Engineer: A lone tyrosine, the only aromatic residue at the site, sits among charged side chains on our target, a peptidylprolyl isomerase from Sauria. The binder is a nanobody.

Target sequence: MLFNRYIEASKAVAEEGSSKLNSVALTCYLNTAACKLKSLEWQDAIENCTKALAIDSTNTKALYRKAQAWEGMKDYDKALVELQKAQDIAPQDKAIRMEVQKVKQKIKNEKEKERAAYAKMFA

Starting nanobody: QVQLQESGGGLVQPGGSLRLSCAASGSISSIDEMGWYRQAPGKQREQVATISSGGSTDYADSVKGRFTISRDNAKNTVYLQMNSLKPEDTAVYYCNAGIKKDDGFYDGSWGQGTQVTVSS

The two are predicted to dock like this:
Amino acid sequence: MLFNRYIEASKAVAEEGSSKLNSVALTCYLNTAACKLKSLEWQDAIENCTKALAIDSTNTKALYRKAQAWEGMKDYDKALVELQKAQDIAPQDKAIRMEVQKVKQKIKNEKEKERAAYAKMFA
Amino acid sequence: QVQLQESGGGLVQPGGSLRLSCAASGSISSIDEMGWYRQAPGKQREQVATISSGGSTDYADSVKGRFTISRDNAKNTVYLQMNSLKPEDTAVYYCNAGIKKDDGFYDGSWGQGTQVTVSS
Repeated sequence: MLFNRYIEASKAVAEEGSSKLNSVALTCYLNTAACKLKSLEWQDAIENCTKALAIDSTNTKALYRKAQAWEGMKDYDKALVELQKAQDIAPQDKAIRMEVQKVKQKIKNEKEKERAAYAKMFA
Repeated sequence: QVQLQESGGGLVQPGGSLRLSCAASGSISSIDEMGWYRQAPGKQREQVATISSGGSTDYADSVKGRFTISRDNAKNTVYLQMNSLKPEDTAVYYCNAGIKKDDGFYDGSWGQGTQVTVSS
């Protein structure tokens, strides 16, 4: 009886400790990613967002910040992939919705520049 | 905390009309945007129409020209007038009241959903 209570108490402490460590680590990765975005360190921001997503794969802040890093690298296709994941999770989030539209416009502008360059080459 | 009460769903033939209502109560002063979202079977929930506290509207391309969102500030109610309904409009329609958070993201309350079925 006492041994079984010790086993159950040890499990509960271990589970609480692991959950607390994950929560602290998640917050740290998200905050570090935000700092890296401010310093224009895009790849470092992506790495911290990826670590955050390994803890919480549905974290829309991590997906959004990862997309901002791809936008900084001007890889709008990769940015849109992350933003669409975030939008699927939180379609009501106006910040995500606005960023999706911004990135879609960037993709459209790049395609228009490609068409114009191609047209000049054959004019 | 915001509570949402939806009404107006139903079964309608193609080409028909329905009007959805969503009444908000509770901590309504912080609402930045209200709107309608829909989820068809096997699909993700998607924006249909939203209206900001300032009156700005936004529509999904698939419903533009057929659906109209409006707001009655005295009743804290938003409406979705759905005209020229098509079978692809069949979905559960959800109301959302969105609140801007300090971090720039939005949190919000969802209604229970109302079924709209368009079939002949």

Analyst: That tyrosine is Y64, numbering each chain sequentially with no antibody scheme. Target K61, Y64, D88, K94, A95 and R97 lie in helices, and P91, Q92 and D93 in a loop. Every structure and binding effect here is computed, and none is measured.

Engineer: The first round is E33Q/D58N. What do those binder residues touch?

Analyst: E33 in CDR1 forms a salt bridge with target R97, which D58 in CDR2 only grazes. Predicted affinity falls sharply, and no reliable pose emerges. Amides keep the shape of these acids without the charge, so attraction to R97 may matter, though the two changes can't be separated.

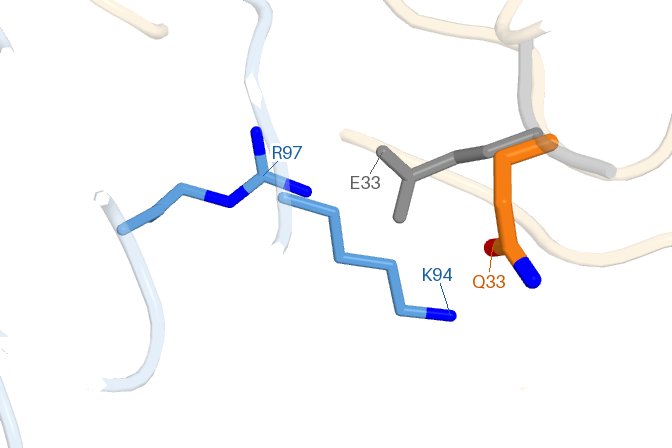
E33Q is overlaid on the earlier pose near target K94 and R97, with the old side chain gray, the new one orange and target residues blue. Dashes in these pictures mark polar contacts in a single prediction; a bond that most other predictions lack is treated as absent in the text.

Engineer: What about G54D in CDR2?

Analyst: G54 has no lasting contact with the target. The variant is a better predicted binder and becomes the working design. D54 makes no steady contact either, but binder S52 gains a hydrogen bond to target K94, and E33 now packs against that lysine. Framework Q44 and R45 lose their contacts with target D88 and P91. Extra negative charge may suit this basic patch, or the loop may settle differently.

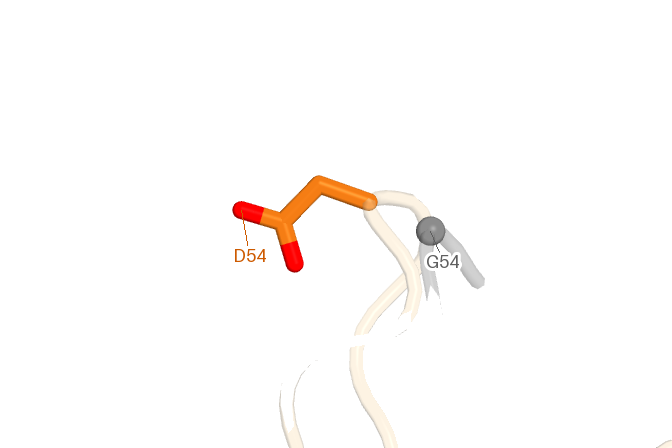
G54D is shown with no target residue close enough to draw.

Engineer: How does Y106W in CDR3 fare?

Analyst: Y106 lies against target D93, K94 and A95, and makes a backbone hydrogen bond to D93. Predicted binding is weaker. Tryptophan keeps that bond but loses A95. The salt bridge to K94 passes from binder D32 to E33, and binder W110 picks up target P91. The larger ring probably fits this spot less closely.

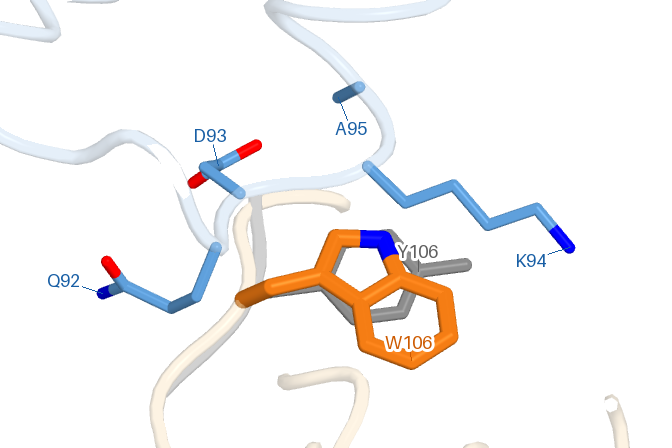
Y106W is shown with target Q92, D93, K94 and A95.

Engineer: And its neighbor, with F105K?

Analyst: F105 packs against target K61, Y64 and D93. The change is predicted to diminish binding greatly. Lysine touches only K61, binder D103 loses its salt bridge to K61, and Y106 loses both its hydrogen bond and A95. The phenyl ring likely braces this stretch of CDR3, whereas lysine brings a positive charge up to another.

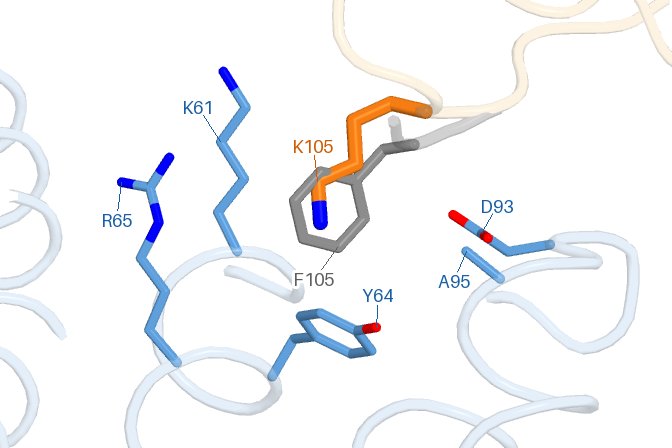
F105K is shown with target K61, Y64, R65, D93 and A95.

Engineer: Suppose we make E33Y.

Analyst: In the working design, E33 rests on target K94 and pairs with R97. The variant is a much poorer predicted binder, with no dependable pose. Tyrosine can stack on arginine but cannot form a salt bridge, which suggests this position needs the acid, its smaller size, or both.

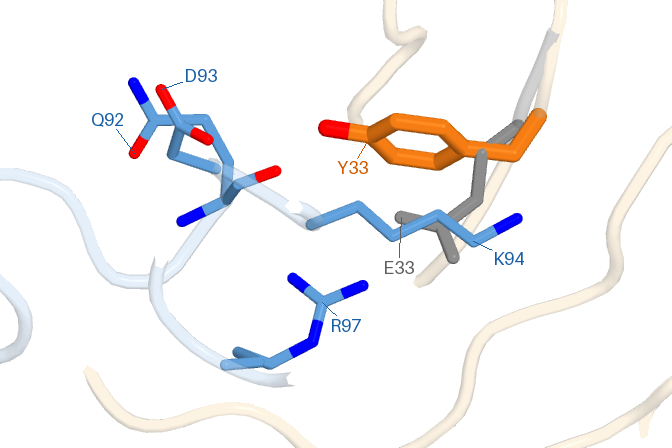
E33Y is overlaid on the earlier pose beside target Q92, D93, K94 and R97.

Engineer: What happens with E33S/F105L?

Analyst: These replace the partner of target R97 and the ring against K61, Y64 and D93. Predicted affinity drops steeply, and the complex has no clear arrangement. Serine is short and uncharged, and leucine is hydrophobic without a flat face. Either could be responsible.

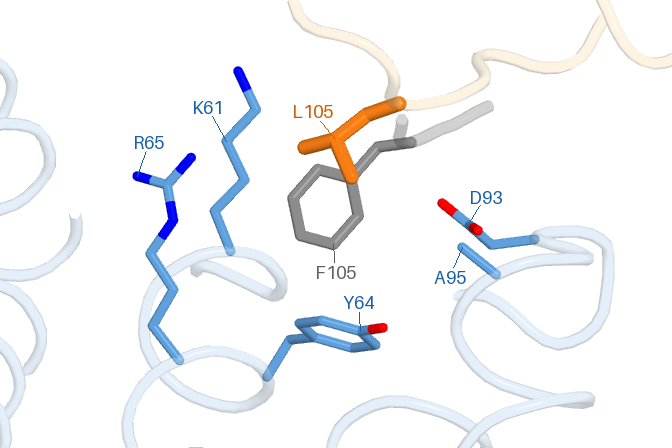
F105L is overlaid on the earlier pose among target K61, Y64, R65, D93 and A95.

Engineer: And Y106L by itself?

Analyst: It replaces the tyrosine spanning target D93, K94 and A95. Predicted binding is far weaker, without a trustworthy pose. Leucine has the same backbone groups for hydrogen bonding, so the missing ring is the likely cause.

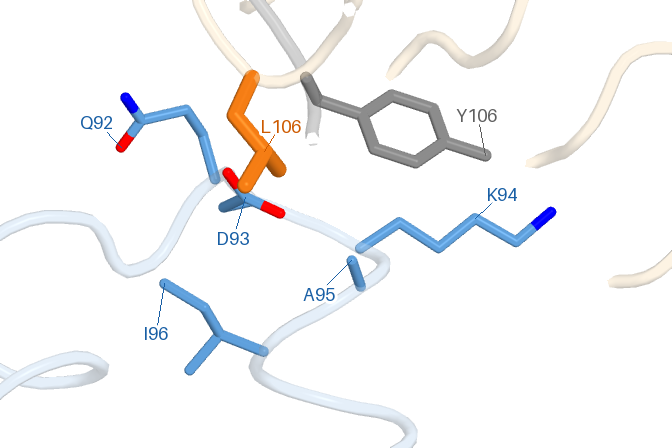
Y106L is overlaid on the earlier pose with target Q92, D93, K94, A95 and I96.

Engineer: What does G104F do in CDR3?

Analyst: G104 just brushes target A95. Here predicted affinity falls a long way. The new ring reaches target Y64 and binder F105 gains T60, but the D103 salt bridge to K61 goes, as does Y106's packing on D93 and A95. Glycine probably allows a loop shape that seats its neighbors, and the new contacts don't make up for disturbing it.

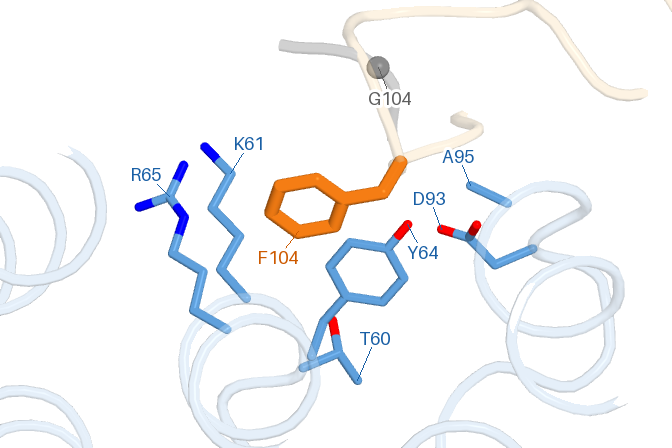
G104F is shown with target T60, K61, Y64, R65, D93 and A95.

Engineer: How about T50V/F105Y?

Analyst: T50 in CDR2 makes only glancing contact with target R97, while F105 sits against K61, Y64 and D93. The pair is predicted to diminish binding severely, leaving the pose uncertain. One change swaps a hydroxyl for a methyl, and the other adds a hydroxyl to a packed ring. Both look conservative, and neither can be singled out.

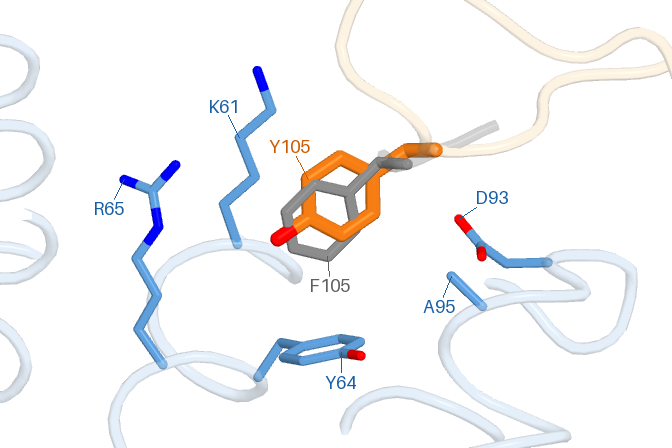
F105Y is shown with target K61, Y64, R65, D93 and A95.

Engineer: Then take T50S alone.

Analyst: The threonine, again, sits at the fringe of target R97. This is a far poorer predicted binder. Serine grazes R97 just as threonine does, so the contacts don't explain the result.

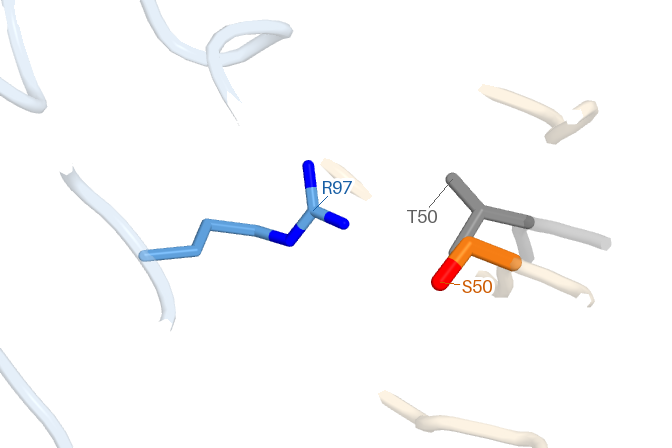
T50S is shown beside target R97.

Engineer: What comes of Y106R?

Analyst: The tyrosine covers target D93 through A95. Predicted binding becomes much weaker, and no convincing pose appears. Arginine could in principle pair with D93, but it plausibly suffers from lacking an aromatic ring and from bringing positive charge close to K94.

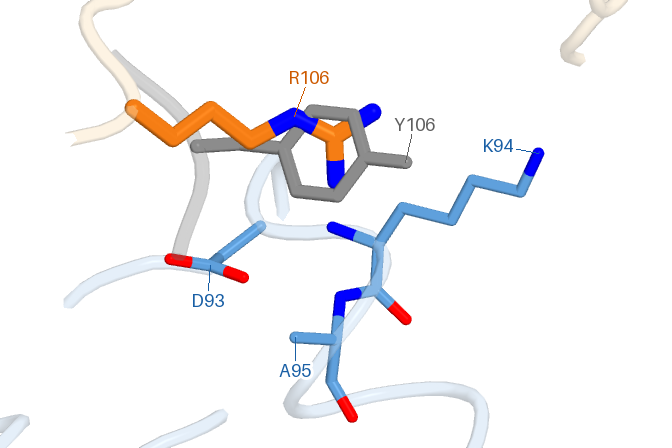
Y106R is overlaid on the earlier pose near target D93, K94 and A95.

Engineer: Consider G98A/D107T, both in CDR3.

Analyst: Neither old residue touches the target consistently. Predicted affinity rises, so both changes join G54D in the working design. A98 lightly touches target Q92, while T107 has no steady contact. Framework Q44 regains target D88 and W110 adds P91, although D32 loses its salt bridge to K94 and E33 stops packing there. The pair may steady CDR3 and shift the framework toward the target, but neither change earns the credit alone.

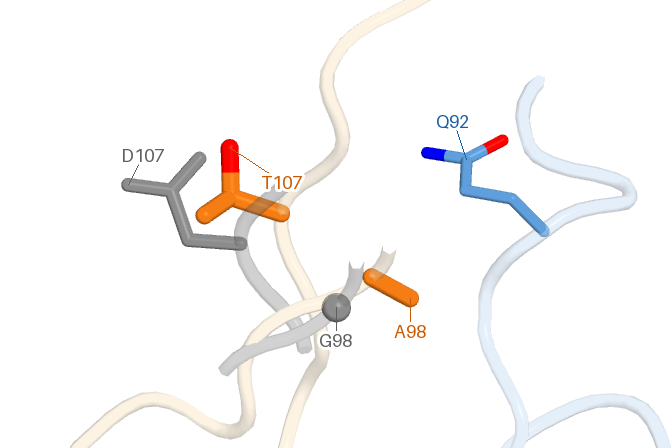
G98A/D107T is shown with target Q92.

Engineer: What about D103R on that background?

Analyst: D103 in CDR3 packs against target K61 and forms a salt bridge with it. The change is predicted to diminish binding heavily, and the pose is unresolved. Reversing the charge presumably turns attraction into repulsion.

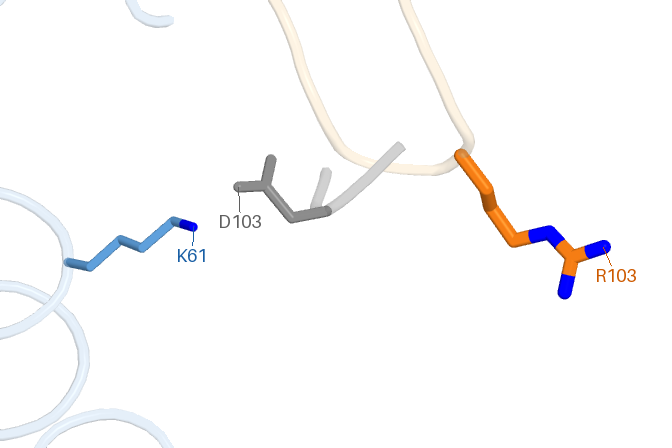
D103R is overlaid on the earlier pose beside target K61.

Engineer: And G104F/Y106K together?

Analyst: G104 skims target A95, and Y106 holds D93, K94 and A95. Predicted affinity falls drastically, with no settled pose. G104F is already unfavorable alone in an earlier design, and lysine removes the ring at 106, so both may contribute.

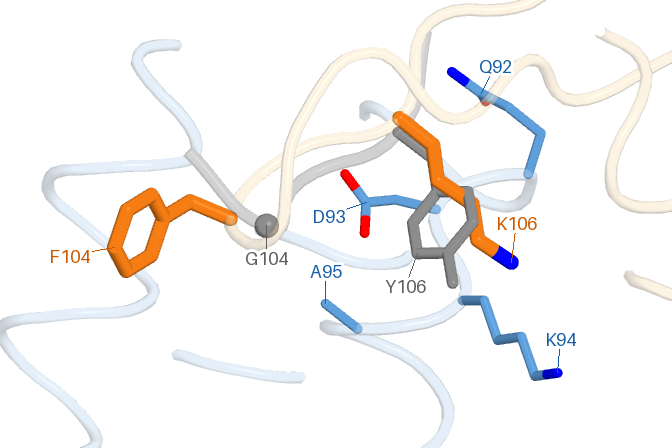
G104F/Y106K is overlaid on the earlier pose with target Q92, D93, K94 and A95.

Engineer: How does D103K/Y106W turn out?

Analyst: D103 is the partner of target K61, and Y106 covers D93 through A95. The variant is a much poorer predicted binder and lacks a credible pose. Lysine facing K61 likely repels it, and tryptophan alone lowers predicted affinity in an earlier design, but their shares here are unknown.

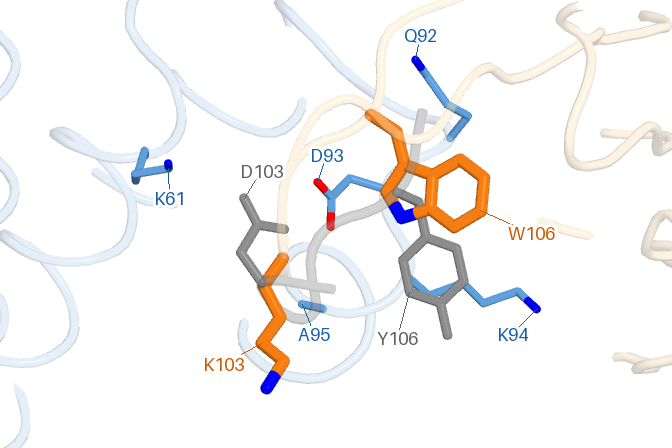
D103K/Y106W is shown with target K61, Q92, D93, K94 and A95.

Engineer: Which design is best overall?

Analyst: The one carrying G54D/G98A/D107T. Its predicted binding is far stronger than the starting nanobody's, with moderate confidence in the modelled interface.

Final nanobody: QVQLQESGGGLVQPGGSLRLSCAASGSISSIDEMGWYRQAPGKQREQVATISSDGSTDYADSVKGRFTISRDNAKNTVYLQMNSLKPEDTAVYYCNAAIKKDDGFYTGSWGQGTQVTVSS

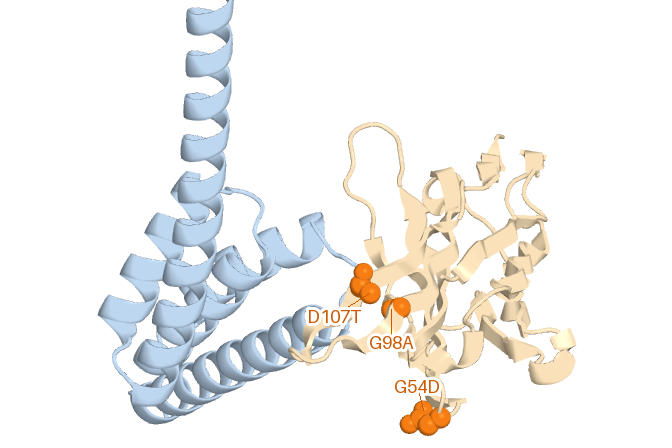
The final complex shows the target in pale blue and the binder in pale orange, with side chains that differ from the start as orange spheres.

Engineer: So what does this target want from a binder?

Analyst: The predictions favor acids at binder positions 33 and 103, facing target R97 and K61. They favor phenylalanine at 105 against K61, Y64 and D93, and tyrosine at 106 across D93, K94 and A95, with glycine at 104 and threonine at 50 retained.

Binder S52 hydrogen bonds to K94 and N96 packs on Q92. The framework contributes too, with Y37, Q44, R45, Q47 and W110 together covering target D88, P91, Q92 and R97, though none of these binder residues is varied.

The predicted gains come from positions with little direct contact: aspartate at 54, and alanine at 98 together with threonine at 107. The predictions argue against positive charge at 103, 105 or 106, bulk at 104, a larger or nonaromatic side chain at 106, and giving up the acid at 33.